# An antibody Fv against a pectinesterase inhibitor domain

A tyrosine, next to a lysine on a helical face, was the landmark of this site on a pectinesterase inhibitor domain-containing protein from rosids. In the starting model, loops from both antibody chains gathered around its ring. All structures and binding outcomes here were computed, and none was measured in a laboratory.

Target sequence: MATTVLKNATDNLNYIEGLIKQTPDPQQERALADCAELYIPVVKYVLPQAIEALSRGHYGFAKYNIADVGKQADNCEKGFSGSSAKSPLTDRNKLVRNLSDIVVAIINVLVKG

Starting Fv: VH: EVQLVESGGGLIQPGGSLRLSCVVSGFTSSYPMISWIRQAPGKGLEWVSVIYGPDKTDYADSVKGRFTISRDSSQNTLYLQMNSLRAEDTAVYYCARVLLYGDAWGQGTLVTVSS VL: DIQMTQSPSPLSASVGDRVTITCQASQDIYNSLNWYQQKPGKAPKLLIHDADSLEAGVPSRFSGSGSGTDFTFTISSLQPEDIATYYCQQDRRPQWTFGGGTKVEIK

Binder residues are marked HC (heavy chain) or LC (light chain), and unmarked residues belong to the target. Numbering is sequential along each chain and follows no antibody scheme.

At the outset, CDR-H2 and CDR-L3 met at Tyr45, and LC Asp91 paired with Lys44. CDR-H1 lay along Ala33, Asp34 and Glu37, while CDR-H3 reached Glu17, Glu37 and Ile40. Each variant was made from the current lead, the best design up to that point, and compared with it.

## HC S30R, HC L99R and LC P94I

HC Ser30 hydrogen-bonded to Arg30 and Asp34, HC Leu99 rested on Ile40, and LC Pro94 lay against Tyr45. The prediction was a large gain in affinity, and this variant became the current lead.

HC Arg30 formed a salt bridge with Asp34, despite the like charge of the target's Arg30 nearby. HC Arg99 kept the Ile40 contact and paired with Glu17, while LC Ile94 stayed on Tyr45. Long cationic side chains plausibly suited this acidic surface, although no replacement could be credited alone.

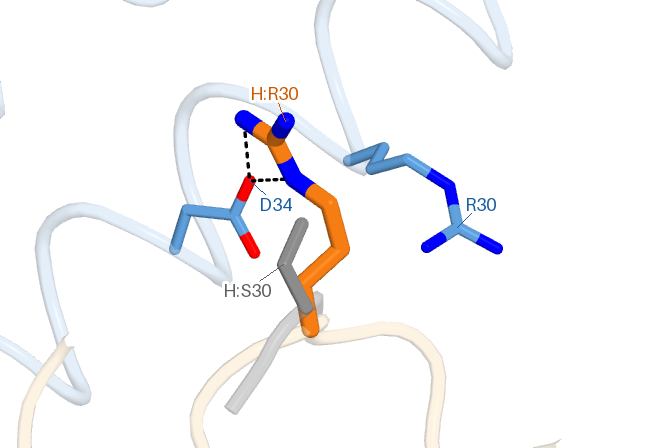
HC S30R beside Arg30 and Asp34, with the old side chain gray, the new one orange and target residues blue. Dashes in these pictures mark polar contacts in a single prediction; the text goes by what most predictions agree on, which may be fewer bonds.

## HC Y31F and HC L100F

In the current lead, HC Tyr31 touched Asp34 and Leu38, and HC Leu100 met Lys44 through packing and a backbone hydrogen bond. The computed verdict was a probably neutral change, and the pair was not kept.

HC Phe31 made the same contacts without a hydroxyl. HC Phe100 added Leu13 and Ile40, but the extra nonpolar contact brought no evident benefit.

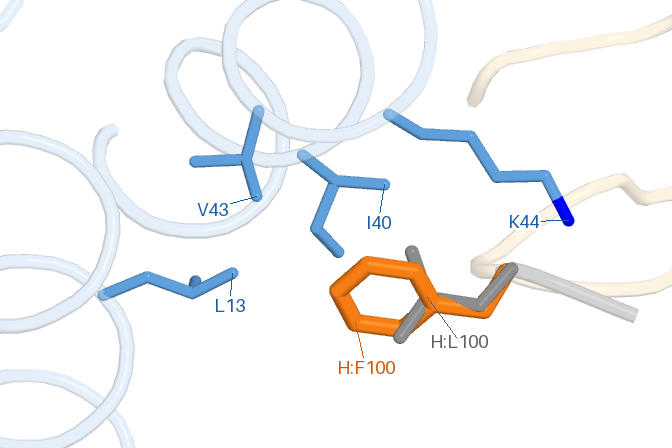
HC L100F with Leu13, Ile40, Val43 and Lys44.

## HC R30K and HC L100Q

HC Arg30 paired with Asp34, and HC Leu100 leaned on Lys44. Placed in the current lead, these replacements seemed inconsequential for predicted binding and were set aside.

HC Lys30 touched Asp34 without a salt bridge, and HC Gln100 kept only the backbone bond to Lys44. Backbone hydrogen bonds survived at both positions, which may explain the tolerance.

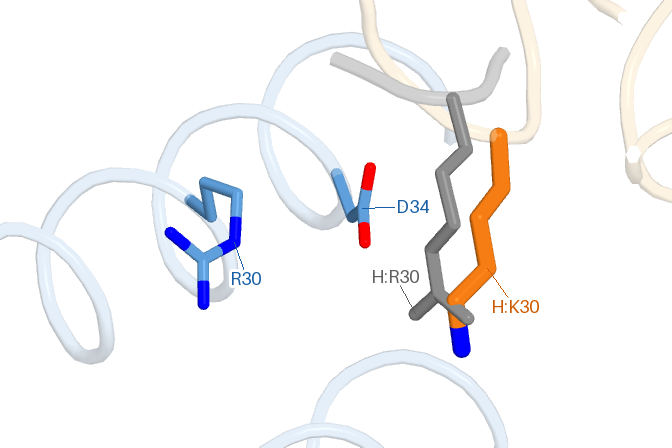
HC R30K beside the target's Arg30 and Asp34.

## HC M33F, HC L100Y and HC Y101K

HC Met33 touched Tyr45 and made a backbone bond to Glu37. HC Leu100 contacted Lys44, whereas HC Tyr101 had no steady partner. The models suggested no real difference in affinity, so the current lead stood.

HC Phe33 added Pro41, and HC Tyr100 lay on Ile40. HC Lys101 paired with Glu17 as HC Arg99 lost that bridge, so one cation may simply have stood in for another.

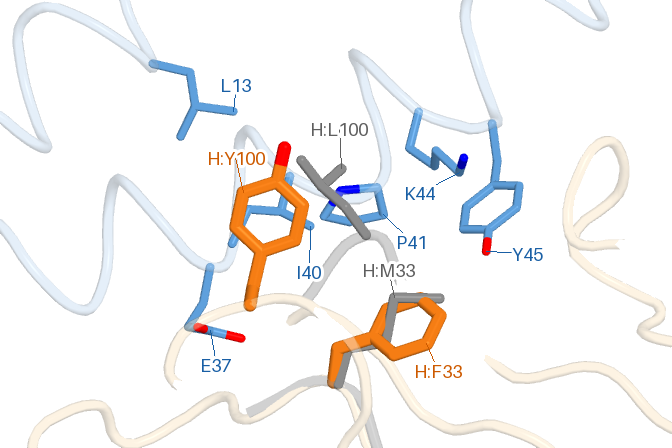
HC M33F and HC L100Y with Leu13, Glu37, Ile40, Pro41, Lys44 and Tyr45.

## HC R30S, HC Y52V and LC R93S

HC Arg30 bridged to Asp34, HC Tyr52 covered Pro41, and LC Arg93 touched Gln49 near Arg56. This variant was predicted to be a worse binder and was dropped.

HC Ser30 regained its original hydrogen bonds, but neighboring HC Tyr31 left Asp34 and Leu38. HC Val52 still reached Pro41, while LC Ser93 only grazed the target. Looser CDR-H1 packing was one possible cause.

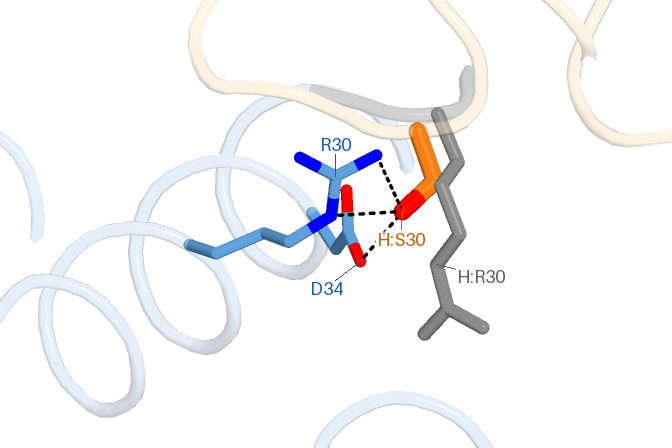
HC R30S with the target's Arg30 and Asp34.

## HC P32D, HC R99S and LC I94L

HC Pro32 brushed Glu37, HC Arg99 engaged Glu17 and Ile40, and LC Ile94 sat against Tyr45. Together the replacements appeared strongly unfavorable to predicted binding and were discarded.

The complex could not be modelled with confidence, so the new contacts were unknown. Adding a carboxylate near Glu37 while removing a cation may have spoiled the charge match.

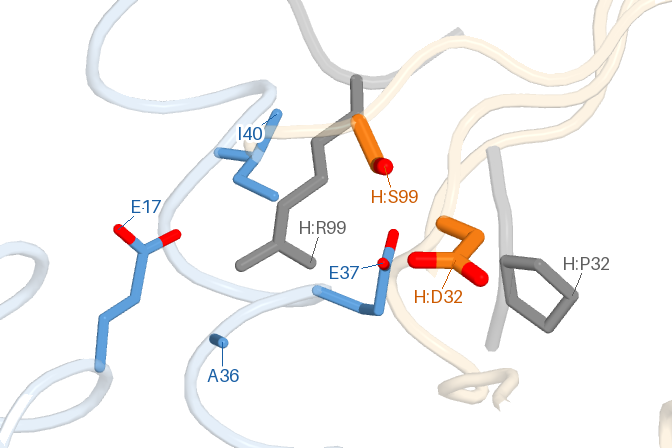
HC R99S and HC P32D, laid onto the earlier design's pose, with Glu17, Ala36, Glu37 and Ile40.

## HC M33I, HC Y101K and LC I94P

HC Met33 and LC Ile94 both touched Tyr45, while HC Tyr101 lacked a stable contact. The calculation pointed to a large loss in affinity, and the current lead was retained.

HC Ile33 exchanged Tyr45 for packing against Glu37, Ile40 and Pro41. HC Lys101 touched Ile20, and LC Pro94 remained on Tyr45. HC Ser29 lost its hydrogen bond to Asp34 and HC Tyr31 lost its packing. Since HC Y101K had been tolerated earlier, suspicion fell more on the β-branched isoleucine or the restored proline.

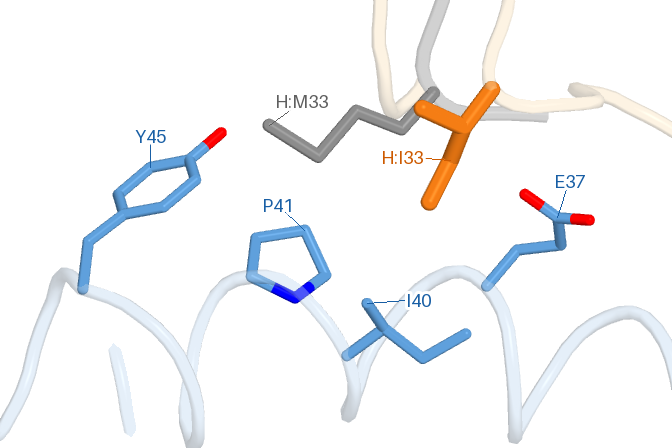
HC M33I with Glu37, Ile40, Pro41 and Tyr45.

## HC F27I and LC R93N

HC Phe27 lay against Glu37, and LC Arg93 against Gln49. The change was modelled as roughly neutral and was not carried forward.

HC Ile27 made no steady contact, and LC Asn93 only skimmed Tyr45 and Gln49. Apparently neither original contact contributed much here.

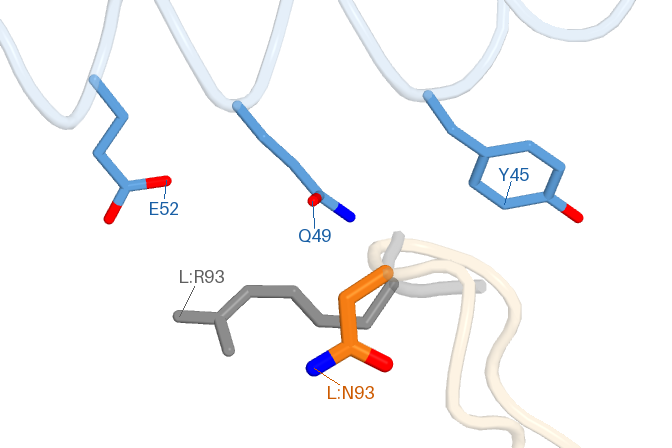
LC R93N with Tyr45, Gln49 and Glu52.

## HC R30S, HC K56T and LC D91E

All three original residues formed salt bridges: HC Arg30 with Asp34, HC Lys56 with Asp68, and LC Asp91 with Lys44. HC Lys56 also hydrogen-bonded to Tyr64. The combination seemed unfavorable to modelled binding and was rejected.

LC Glu91 kept its bridge and added a hydrogen bond to Tyr45. HC Ser30 bonded to Arg30 and Asp34, and HC Thr56 to Asp68 and Gln72. These neutral side chains may have been poor substitutes for cations facing acidic residues.

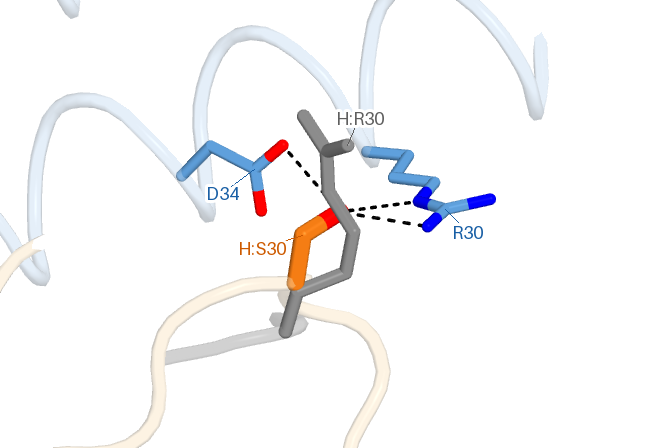
HC R30S near the target's Arg30 and Asp34.

## HC Y52V, HC K56W and LC R92Y

HC Tyr52 contacted Pro41, HC Lys56 held Tyr64 and Asp68, and LC Arg92 lightly touched the stretch from Tyr45 to Glu52. Predicted affinity fell steeply, leaving the current lead in place.

LC Tyr92 gained a hydrogen bond to Glu52, and HC Val52 stayed on Pro41. However, HC Trp56 found no steady partner and HC Pro54 left Leu38. Weaker anchoring of CDR-H2 probably outweighed the new bond.

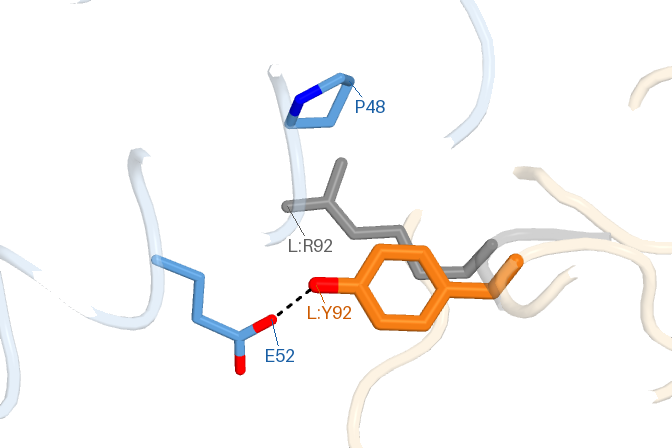
LC R92Y with Pro48 and Glu52.

## HC T28Q, HC S29D and HC R99S

HC Thr28 sat at the rim near Arg30. HC Ser29 touched Ala33 and Glu37 and hydrogen-bonded to Asp34, while HC Arg99 engaged Glu17 and Ile40. The variant was computed to be a far worse binder and was not kept.

HC Gln28 remained peripheral, and HC Ser99 scarcely reached the target. HC Asp29 placed its charge beside Glu37, and HC Arg30 lost its bridge to Asp34. Repulsion between carboxylates, compounded by a missing cation, was a likely explanation.

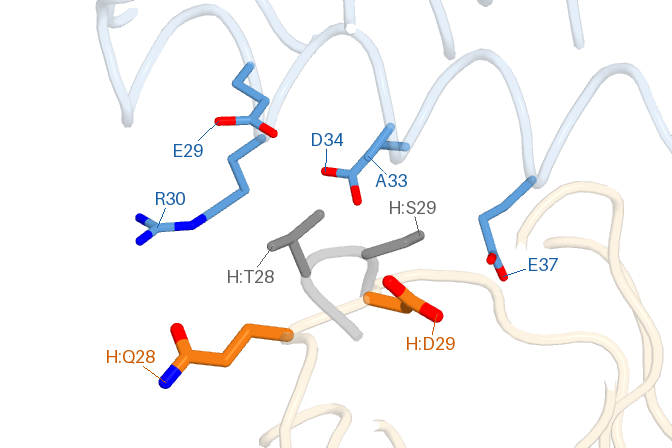
HC S29D and HC T28Q with Glu29, Arg30, Ala33, Asp34 and Glu37.

## HC R30H and HC P32T

HC Arg30 paired with Asp34, and HC Pro32 made glancing contact with Glu37. These replacements seemed to matter little for predicted binding, and the current lead stayed.

HC His30 hydrogen-bonded to Asp34, HC Thr32 remained marginal, and HC Tyr31 added Glu37. Like lysine before it, histidine suggested that a salt bridge was dispensable at HC position 30.

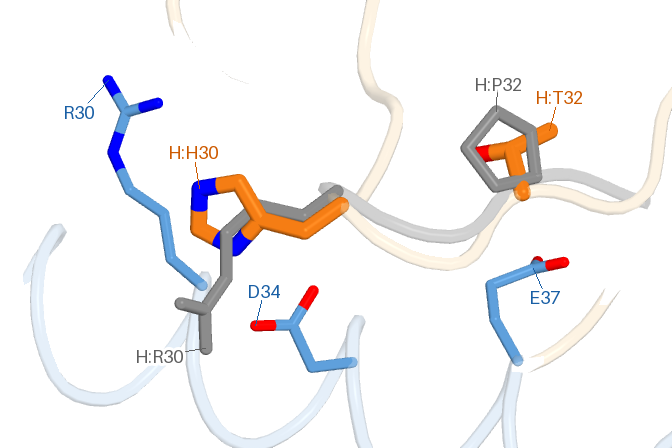
HC R30H and HC P32T with the target's Arg30, Asp34 and Glu37.

## HC P32S and HC D103S

HC Pro32 only brushed Glu37, and HC Asp103 had no steady contact with the target. The models indicated a gain in affinity, and this variant became the current lead.

Neither serine added a contact, so direct interactions did not explain the result. Elsewhere, HC Val98 met Lys44, HC Leu100 reached Leu13, and HC Arg99 traded its Glu17 bridge for a backbone bond to Lys44. A resettled CDR-H3, or one less negative charge near an acidic target, may have helped.

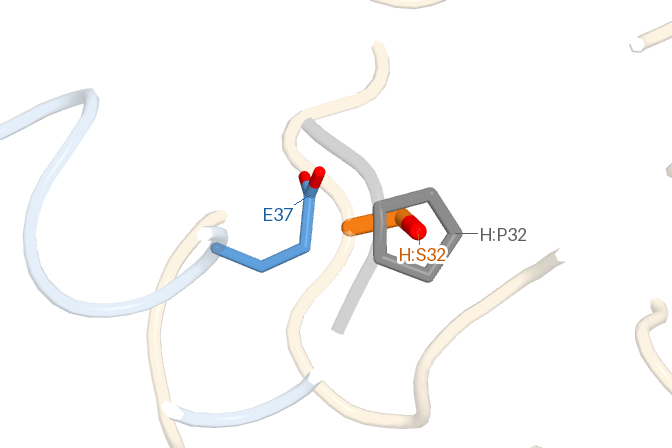
HC P32S beside Glu37.

## HC Y31F, HC R99N and LC R93Q

HC Tyr31 now covered Asp34, Glu37 and Leu38, HC Arg99 made its backbone bond to Lys44, and LC Arg93 paired with Glu52. The prediction was a weaker binder, and the variant was set aside.

HC Phe31 kept Asp34 and Leu38, but HC Asn99 and LC Gln93 made only faint contacts. HC Arg97 also lost its bridge to Glu37. Earlier tolerance of HC Y31F and LC R93N made HC R99N the likeliest cause, though it was not tested alone.

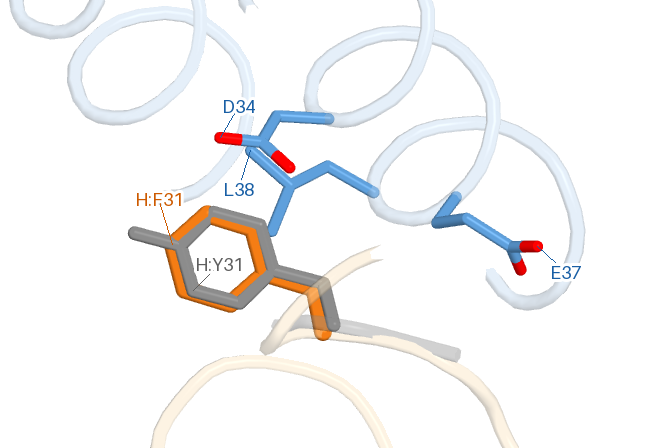
HC Y31F with Asp34, Glu37 and Leu38.

## HC L100P, LC R92T and LC I94V

HC Leu100 lay on Leu13 and Val43 and made a backbone bond to Lys44. LC Arg92 hovered near Tyr45, which LC Ile94 contacted directly. In the current lead, this set appeared unfavorable to computed binding and was dropped.

HC Pro100 touched only Ile40, and both CDR-H3 backbone bonds to Lys44 disappeared. LC Thr92 stayed marginal, and LC Val94 kept Tyr45. Proline, which restricts the backbone and lacks an amide hydrogen, may have distorted the loop.

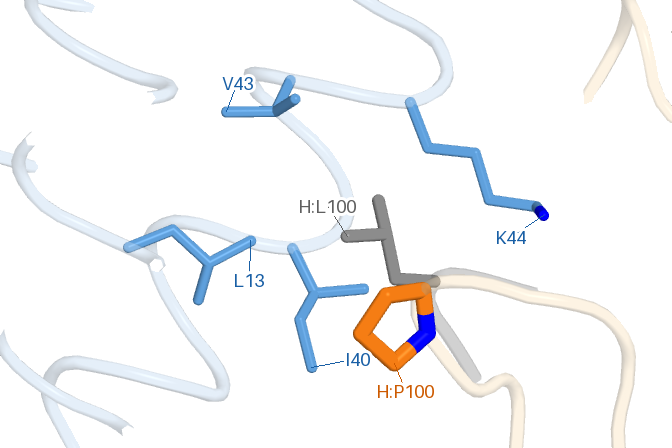
HC L100P with Leu13, Ile40, Val43 and Lys44.

## HC R97N and HC L100E

HC Arg97 bridged to Glu37, while HC Leu100 engaged Leu13, Val43 and Lys44. The expected effect was a loss in affinity, so neither replacement was adopted.

Neither new residue held a steady contact. HC Arg99 left Lys44 to pair with Glu17 and Glu37, apparently without making up the deficit. Either the missing arginine or a carboxylate ill suited to the nonpolar patch could have been responsible.

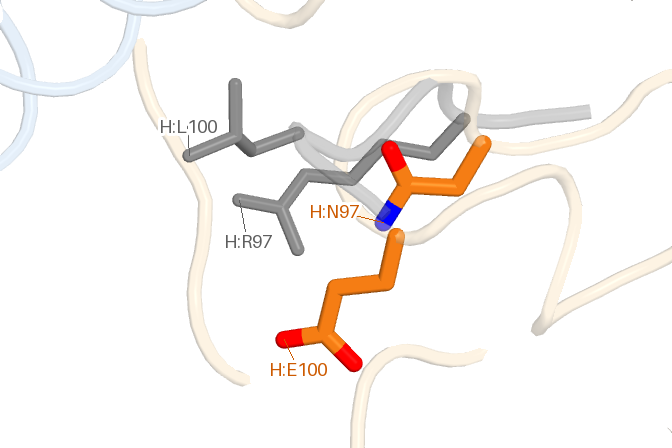
HC L100E and HC R97N, with the old binder laid onto the new pose and no target residue near enough to draw.

## HC Y31H and HC R99W

HC Tyr31 spanned Asp34, Glu37 and Leu38, and HC Arg99 had a backbone bond to Lys44. This variant was modelled as a poorer binder and was not retained.

HC His31 and HC Trp99 preserved those interactions, although HC Pro54 lost Leu38. The contacts explained little, but the loss of positive charge may have mattered.

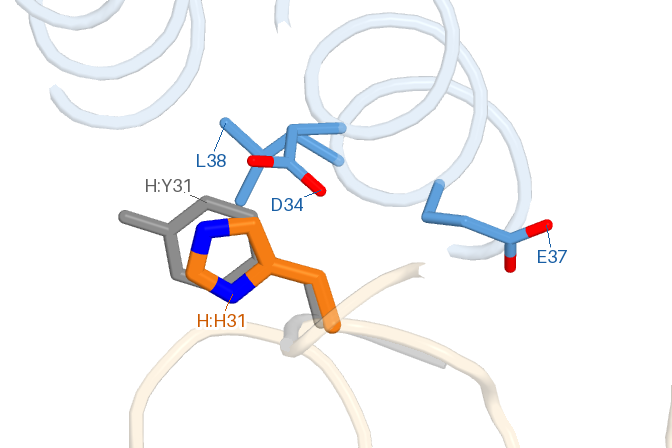
HC Y31H with Asp34, Glu37 and Leu38.

## The final design and what the target favored

The best design overall carried HC S30R, HC P32S, HC L99R, HC D103S and LC P94I. It was predicted to bind far better than the starting Fv, and its interface was modelled with confidence.

Final Fv: VH: EVQLVESGGGLIQPGGSLRLSCVVSGFTSRYSMISWIRQAPGKGLEWVSVIYGPDKTDYADSVKGRFTISRDSSQNTLYLQMNSLRAEDTAVYYCARVRLYGSAWGQGTLVTVSS VL: DIQMTQSPSPLSASVGDRVTITCQASQDIYNSLNWYQQKPGKAPKLLIHDADSLEAGVPSRFSGSGSGTDFTFTISSLQPEDIATYYCQQDRRIQWTFGGGTKVEIK

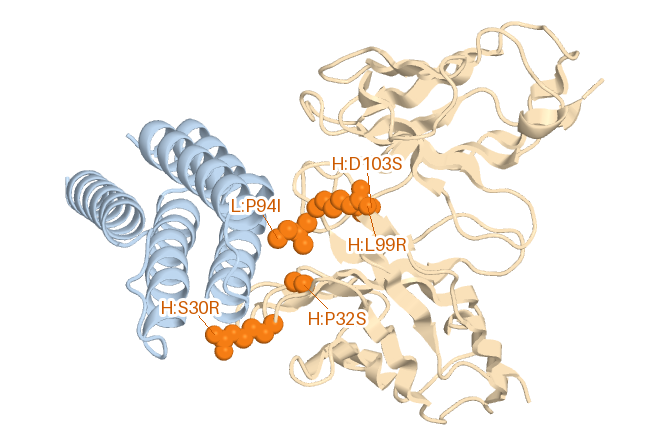
The whole final complex, with the target pale blue, the binder pale orange and side chains that differ from the start as orange spheres.

The predictions favored cations facing the target's acids: HC Arg30 at Asp34, HC Arg97 at Glu37 and HC Lys56 at Asp68. Lysine or histidine also served at HC position 30, whereas both variants restoring serine fared worse. Arginine was preferred at HC position 99 even without a salt bridge, since every variant that removed it lost ground.

Nonpolar packing complemented these charges. The models favored tyrosine or phenylalanine at HC position 31 over Leu38, and retained HC Tyr52 on Pro41 and both HC Met33 and LC Ile94 against Tyr45. Lys44 was held by LC Asp91 and by backbone bonds with CDR-H3, where HC position 100 accepted leucine, glutamine or an aromatic residue.

The predictions disfavored acids at HC positions 29, 32 and 100, proline at HC position 100, and removal of the cations at HC positions 56, 97 and 99. Because every variant combined replacements, each of these preferences remained an inference.